The starting design was a 76-residue minibinder whose strands and loops lay against a largely helical surface of a YbjN domain-containing protein from unclassified Deltaproteobacteria. All structures were computed, and each substitution's effect was inferred from how the predicted interface scored, not measured.

Target sequence: MFANAKLRTFLNNIAPMRGWPMREDTGGAYVLEIPLQTGRSQVVHVTPARDPDNVEIVFFWSTACPINFIADPWALLQENVQLSHASYAIKDGNAIVLTSRLTEHLNIDELTRVLFYVGKYADELEQRLMGPAYDAN

Starting binder sequence: NLSLPAINKDPNGKGVIASVYVDEGDDELDEAEIVLVAVNENGSQVGYEEIEVSKADLPSIDFDALAREFREEHKQ

Predicted starting complex, target first:
């Protein structure tokens, strides 16, 4: 079995079917643009990796905003119990939405759902945290 | 290196669509992966299969027949 044949195949099936622009980065990572009902789009990154037991996994993540827009990080942590499919996190100075899956457990339905919710949650967090700053003008 | 040599679907675009992909990996590999995927008209997966083959055998494989047969297996 080729290391990322399943992921590559599923994404190449999903992306054109849904009209989600996609590109492949170096190292077998993918970047998708997820259209939302609002008319906005959100970038979602798909990064193959391995867990501590060397089992193949895939990270799904999307950047919401810089951390300086987070007034209360504890509130975001508490909100995680209400999210489905993904969670808020902080990485490299940004609030992000992040989750992972075992590669062998993926199917097209699960992959489609995870991509959509990671994008949706990141966009909604961005709007909530950054919207008041821009609305003040 | 991924290619899509065959798709099989009804002319009206309804029902199950079967796709046949070939992943040849890097040039150093002697084998390729044929990946069969079937989705219904809602985009839900109804079939999936991987077949490892020698790259030397790829020119002799009838990908259109594979797609057609796989679609028939998963057609409702």
């Amino acid at each position: 079995m080729f290391a990322n044949a399943k992921l590559r195949t599923f994404l190449n099936n999903i992306a054109p079917m849904r009209g989600w622009p996609m590109r492949e980065d170096t190292g077998g990572a993918y970047v998708l643009e997820i259209p939302l009902q609002t008319g906005r789009s959100q970038v979602v990154h798909v990064t193959p990796a391995r867990d501590p037991d060397n089992v193949e996994i895939v990270f799904f993540w999307s950047t919401a905003c810089p951390i300086n827009f987070i007034a209360d990080p504890w509130a975001l942590l508490q909100e995680n119990v209400q999210l489905s499919h993904a969670s808020y996190a902080i990485k490299d100075g940004n609030a992000i939405v992040l989750t992972s899956r075992l590669t062998e457990h993926l199917n097209i339905d699960e992959l489609t759902r995870v991509l959509f919710y990671v994008g949706k949650y990141a966009d909604e967090l961005e709007q909530r945290l950054m919207g008041p700053a821009y609305d003040a003008n | 290196n991924l290619s899509l040599p065959a798709i099989n679907k009804d002319p009206n675009g309804k029902g199950v669509i079967a796709s046949v992909y070939v992943d040849e990996g890097d040039d150093e590999l002697d084998e390729a992966e044929i990946v069969l995927v079937a989705v219904n008209e809602n985009g839900s997966q109804v079939g999936y299969e991987e077949i490892e083959v020698s790259k030397a055998d790829l020119p002799s494989i009838d990908f259109d027949a594979l797609a057609r047969e796989f679609r028939e297996e998963h057609k409702q």

Along the target's N-terminal helix, binder Y21 hydrogen-bonded to target N13, binder D23 formed a salt bridge with target R8, and binder Y48 rested on target K6 and F10. Binder L29 and E33 met target F2, just ahead of that helix. A binder loop carrying S44 and Q45 reached a second target segment, N107 to D109. This design was the first lead, and all substitutions below were in the binder.

## Candidate 1: Q45M

Q45M was predicted to be severely damaging. In its loop, binder Q45 had lain against target N107 and I108, hydrogen-bonding to the I108 backbone through its side chain and to target D109 through its own backbone. Methionine has similar reach but no amide, so loss of the side-chain bond was a plausible cause. The candidate could not be placed reliably on the target.

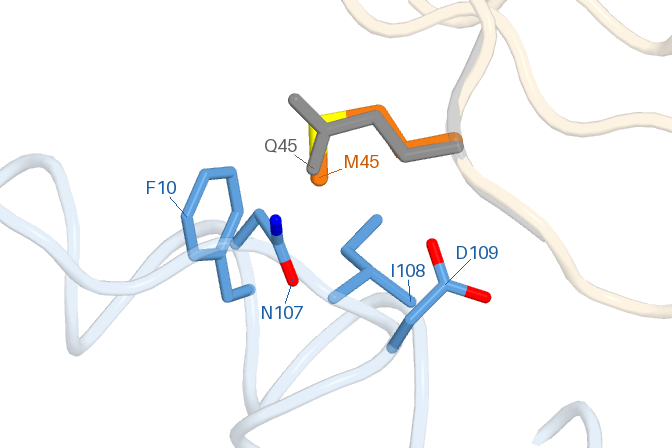
Q45M overlaid on the earlier pose, with the old side chain gray, the new one orange, and target F10, N107, I108 and D109 blue. Throughout, dashed lines are the polar contacts of just the one model drawn; a bond that most other predictions lack is treated as absent in the text.

## Candidate 2: Y21I/E24M/Q45K

Y21I/E24M/Q45K was far inferior to the starting design by the score, and yielded no dependable binding geometry. It removed both the Q45 amide and the tyrosine that had bonded to target N13, whereas binder E24 had only grazed target F2. Either lost hydrogen bond could have mattered, but their effects could not be separated.

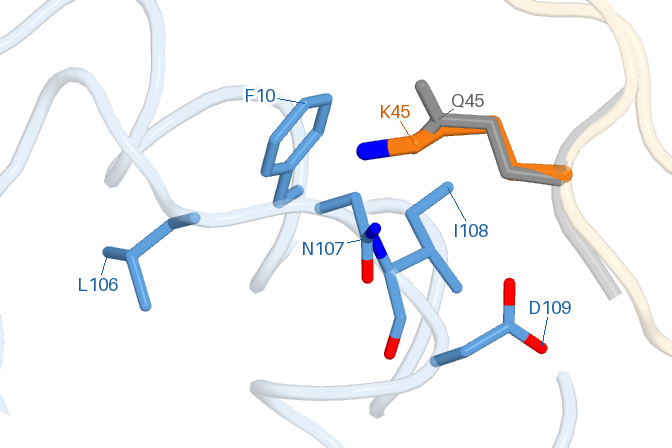
Q45K superimposed on the earlier pose, beside target F10 and L106 to D109.

## Candidate 3: E31V

E31V was predicted to be tolerated. On the binder's third strand, valine settled against target F2, which glutamate had scarcely reached, and binder Q45 gained contact with target F10. The added packing brought no evident benefit, so the starting design remained the current lead.

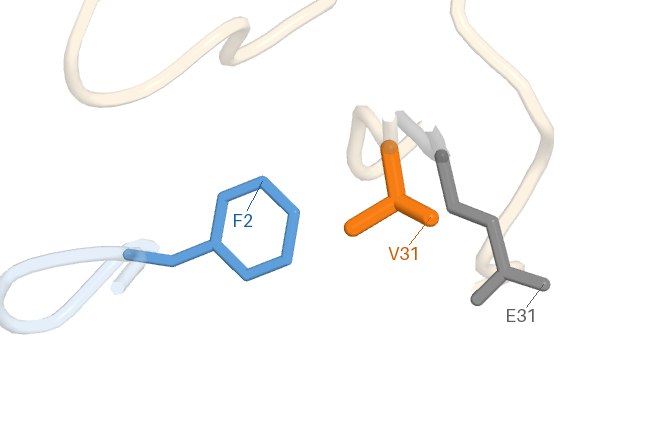
E31V next to target F2.

## Candidate 4: V35F

V35F was superior by the score and became the current lead. Valine on the third strand had touched target T9; phenylalanine kept that contact and extended to target A5, while binder D23 picked up target F2. The larger ring probably filled space over these small helix residues that valine could not span.

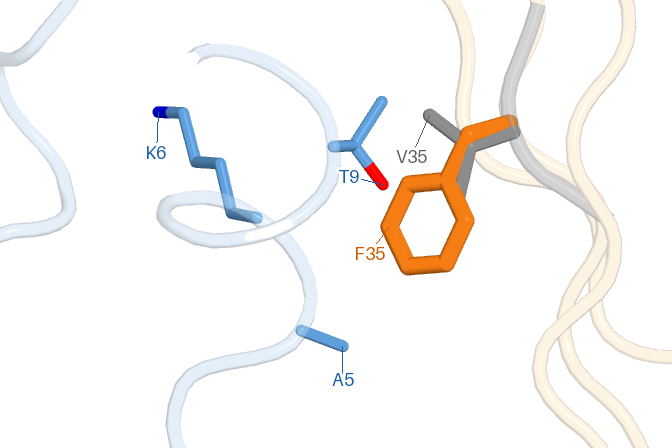
V35F with target A5, K6 and T9.

## Candidate 5: L2T

Made on the V35F lead, L2T was predicted to be damaging. Leucine in the binder's N-terminal loop had leaned on target R8 and N12, whereas threonine held no lasting contact. New contacts from binder Y21 to target N12 and from binder D26 to target M1 apparently did not compensate. The leucine's packing seemed useful, at least in this background.

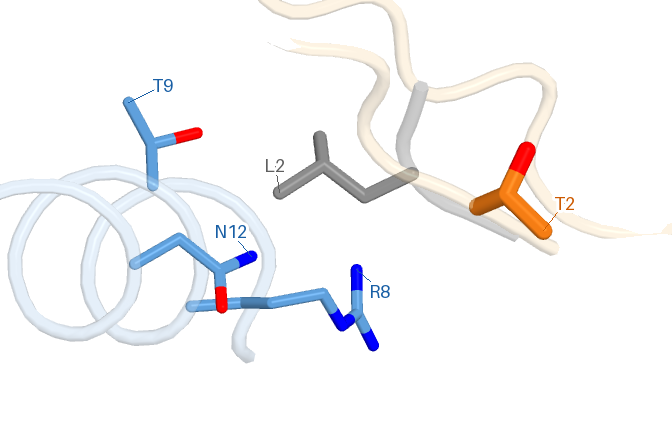
L2T near target R8, T9 and N12.

## Candidate 6: E33L

E33L was predicted to be advantageous and joined V35F in the current lead. This third-strand position contacted target F2 both before and after, so the gain probably came from the character of the contact. Leucine offers an aromatic ring a nonpolar surface without the cost of partly shielding a carboxylate from water.

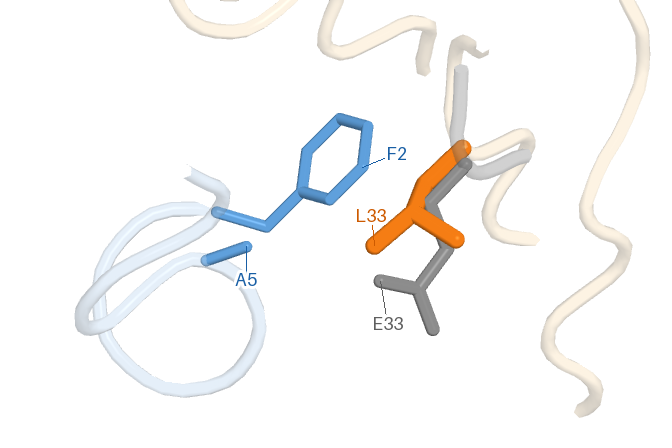
E33L alongside target F2 and A5.

## Candidate 7: N1G

N1G was neutral by the score and was not retained. The binder's first residue gave up a marginal contact with target R8, and binder Q45 gained packing against target I108. The terminal asparagine appeared to contribute little.

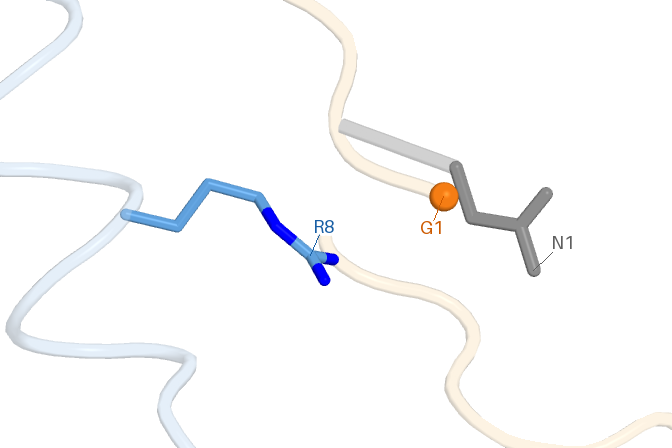
N1G and target R8.

## Candidate 8: L33M/G43D/S44E

L33M/G43D/S44E was inferior to the current lead by the score. Binder M33 still met target F2, and binder D43 reached target M17, but the hydrogen bond from binder S44 to target D109 disappeared. That loss, or repulsion from placing new carboxylates near D109, could explain the decline, although no substitution was tested alone.

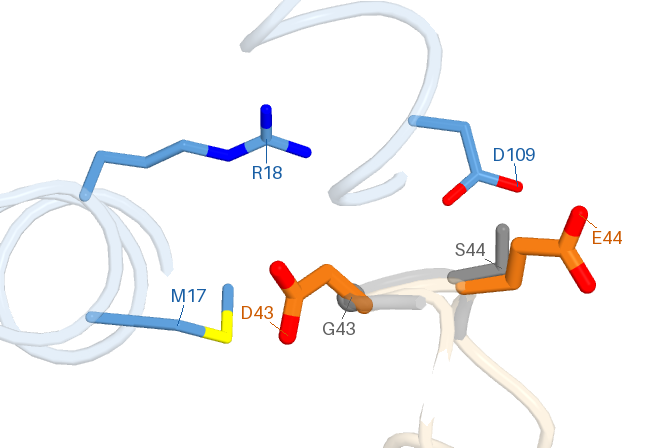
G43D/S44E with target M17, R18 and D109.

## Candidate 9: L2S/L4R/D23E

L2S/L4R/D23E was superior by the score, and all three substitutions entered the current lead. On the second strand, binder E23 preserved the salt bridge to target R8 and lay against target A5, where aspartate had contacted target F2. Binder E31 now met F2. Serine at position 2 only brushed target R8 and N12, and position 4 had no stable target contact as either leucine or arginine. The longer acid may have suited the salt bridge better, but the gain belonged to the combination.

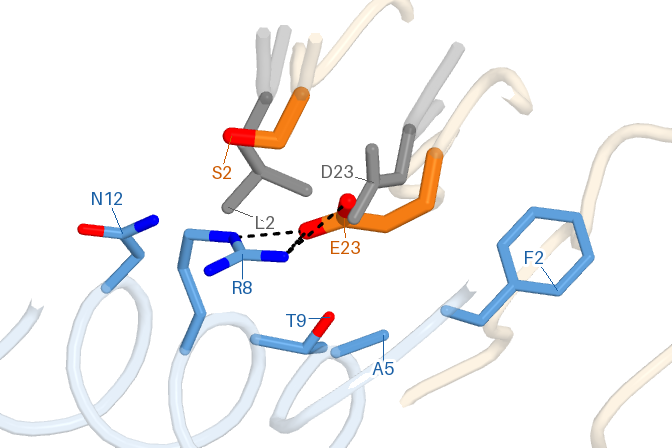
D23E and L2S among target F2, A5, R8, T9 and N12.

## Candidate 10: L33I

L33I was predicted to be tolerated, and the current lead kept leucine. Both isomers rested on target F2, suggesting that this nonpolar contact was insensitive to where the side chain branched.

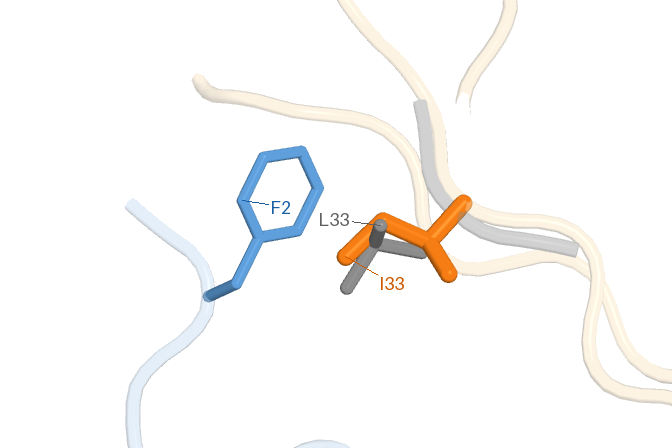
L33I beside target F2.

## Candidate 11: E23M

E23M was predicted to be strongly damaging. Methionine touched target F2, A5 and R8 but could not form the salt bridge, and binder F35 lost a contact it had by then acquired with target K6. Since a side chain of similar length fared so poorly despite broader packing, the charge pairing with R8 was probably what mattered.

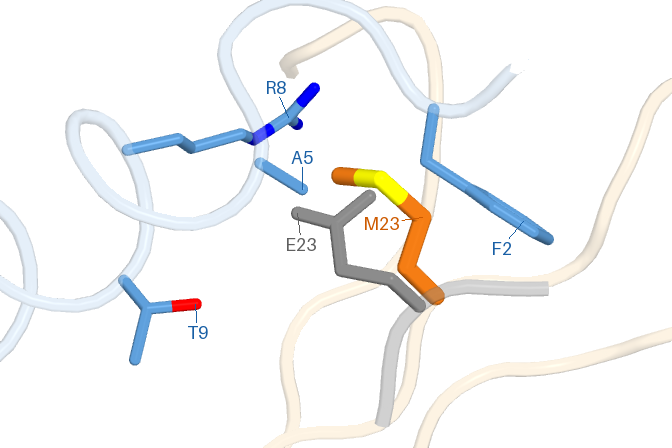
E23M with target F2, A5, R8 and T9.

## Candidate 12: Q45L

By the score, Q45L was greatly inferior to the current lead. Leucine stayed against target I108 but lost the contact with target N107 and the hydrogen bonds to I108 and D109. Extra packing between binder E23 and target R8 did not rescue it. Together with Q45M, this suggested that the loop depended on glutamine's amide, for which nonpolar bulk was no replacement.

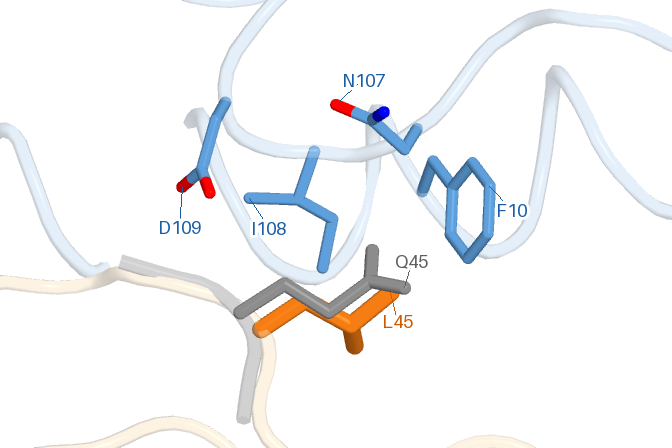
Q45L near target F10, N107, I108 and D109.

## Candidate 13: L33F

L33F was level with the current lead by the score and was not adopted. The ring took over leucine's contact with target F2, which binder E23 now also touched. However, binder L29 lost F2 and binder F35 lost target K6, so the larger residue seemed to redistribute packing without improving it.

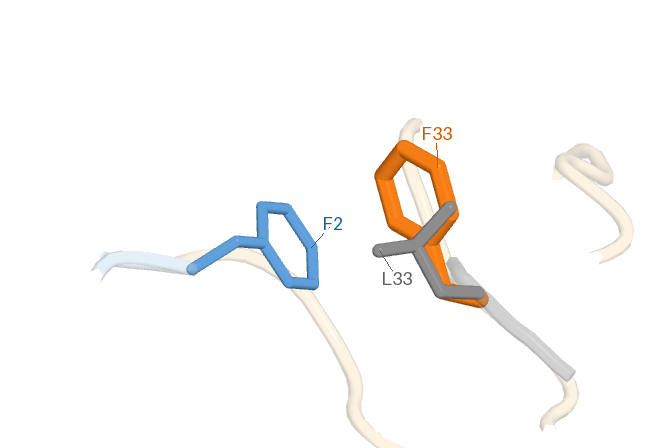
L33F next to target F2.

## Candidate 14: S2L

The reversion S2L was predicted to be tolerated, and serine stayed in the current lead. Leucine recovered its contacts with target R8 and N12 to no apparent advantage. The contacts did not explain why L2T had been costly earlier; the value of this position may have depended on the surrounding sequence.

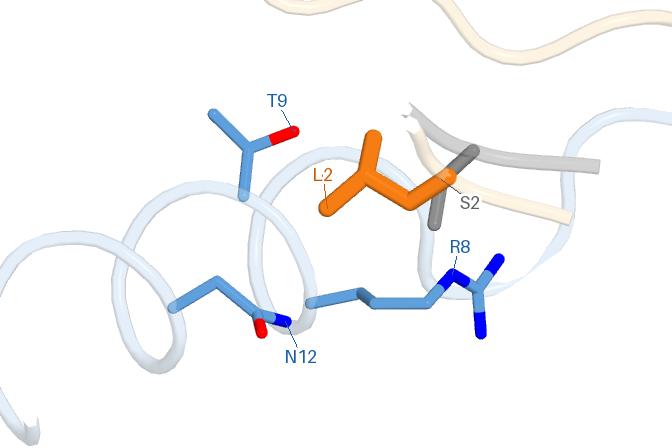
S2L alongside target R8, T9 and N12.

## Candidate 15: L29W/L33I/Y48F

L29W/L33I/Y48F made no appreciable difference by the score and was set aside. Tryptophan in the binder loop abandoned leucine's contacts with target M1 and F2, while binder I33 stayed on F2. On the fourth strand, binder F48 covered target K6 and F10 as tyrosine had. The hydroxyl and the L29 contacts thus looked dispensable, though opposing effects could have cancelled.

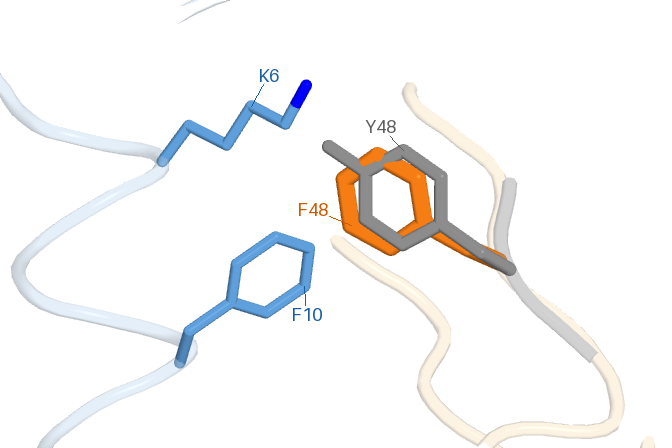
Y48F with target K6 and F10.

## Candidate 16: F35V

The reversion F35V was predicted to be highly damaging. Phenylalanine had spanned target A5, K6 and T9, of which valine reached only T9. Binder Y21 also lost its packing against target N13, as did binder E31 against target F2, although binder Q45 gained target F10. This agreed with candidate 4 and suggested that the ring helped seat its neighbours on the target.

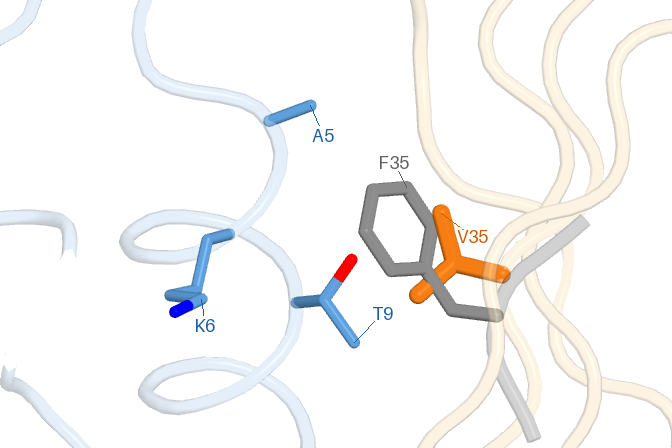
F35V beside target A5, K6 and T9.

## Candidate 17: E23Q/G43S/E50Q

E23Q/G43S/E50Q proved inferior by the score. Binder Q23 hydrogen-bonded to target R8, T9 and the A5 backbone, but the salt bridge was gone. Binder S43 met target M17, binder Y21 gained target N12, and position 50 lost a faint contact with target K6. In line with E23M, neutral hydrogen bonds may have been a poor exchange for the charge pair, though the other substitutions could have contributed.

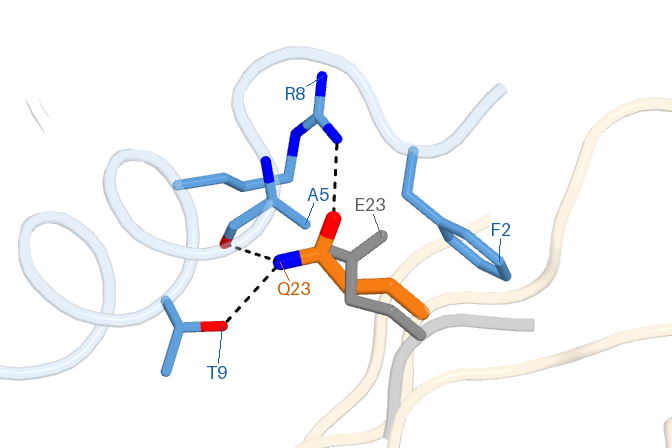
E23Q among target F2, A5, R8 and T9.

## Candidate 18: E24Y/E31V/A32M

E24Y/E31V/A32M was predicted to be tolerated and left the current lead unchanged. Binder V31 contacted target F2 as glutamate had, and positions 24 and 32 remained at the fringe of that ring despite their larger side chains. As in candidate 3, more nonpolar surface here appeared to add nothing.

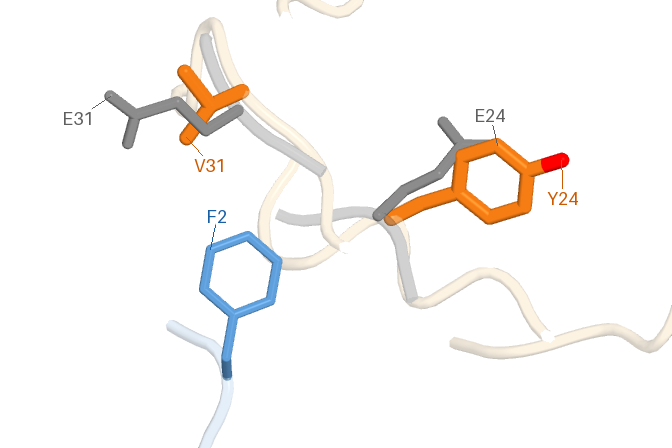
E31V and E24Y near target F2.

## Candidate 19: Y21L/E23Q/S44N

Y21L/E23Q/S44N was far inferior by the score, and its placement on the target was too uncertain to assign contacts. It replaced the binder residues that had hydrogen-bonded to target N13 and D109 and removed the charge facing target R8. Disturbing these polar anchors together was a likely cause, but their separate shares were unknown.

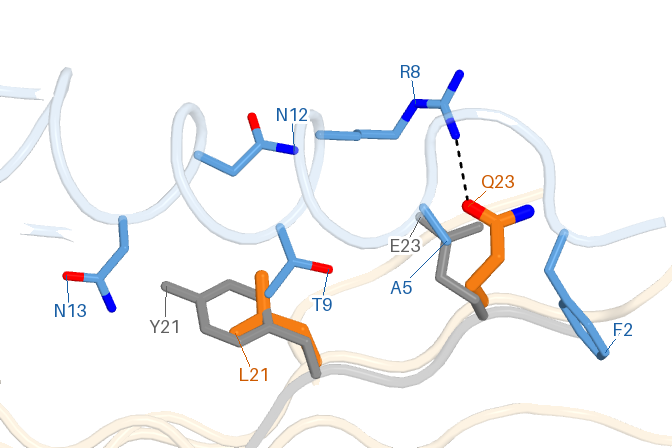
E23Q and Y21L with target A5, R8, T9, N12 and N13.

## The final design

The best design overall was candidate 9, which carried L2S/L4R/D23E/E33L/V35F relative to the start. It was far superior to the starting design by the score, and its interface was predicted with confidence.

Final binder sequence: NSSRPAINKDPNGKGVIASVYVEEGDDELDEALIFLVAVNENGSQVGYEEIEVSKADLPSIDFDALAREFREEHKQ

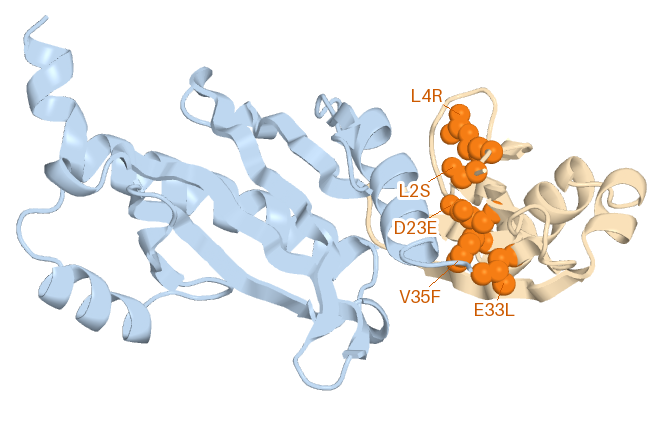
The whole final complex, with the target pale blue, the binder pale orange and the side chains that differ from the start as orange spheres.

The predictions favored a binder that combined nonpolar packing on the target's N-terminal region with specific polar anchors. The clearest preferences were for phenylalanine at binder position 35, spread over target A5, K6 and T9; an acid at position 23, paired with target R8; and glutamine at position 45, bonded to the backbone of target I108. Position 33 favored a hydrophobic partner for target F2, with leucine, isoleucine and phenylalanine about equal.

Binder Y21 and S44, which hydrogen-bonded to target N13 and D109 respectively, seemed worth keeping, although they were changed only in combinations. Either tyrosine or phenylalanine appeared to serve at position 48, over target K6 and F10. Binder V37 and V39, never varied, completed the interface against target I108, with V39 also reaching target M17.

The predictions disfavored shrinking position 35 to valine, neutralizing position 23 and replacing Q45, and, less certainly, putting acids in the binder loop near target D109. Extra hydrophobic bulk around the edge of target F2 offered no predicted gain, and added contacts did not make up for a lost polar anchor.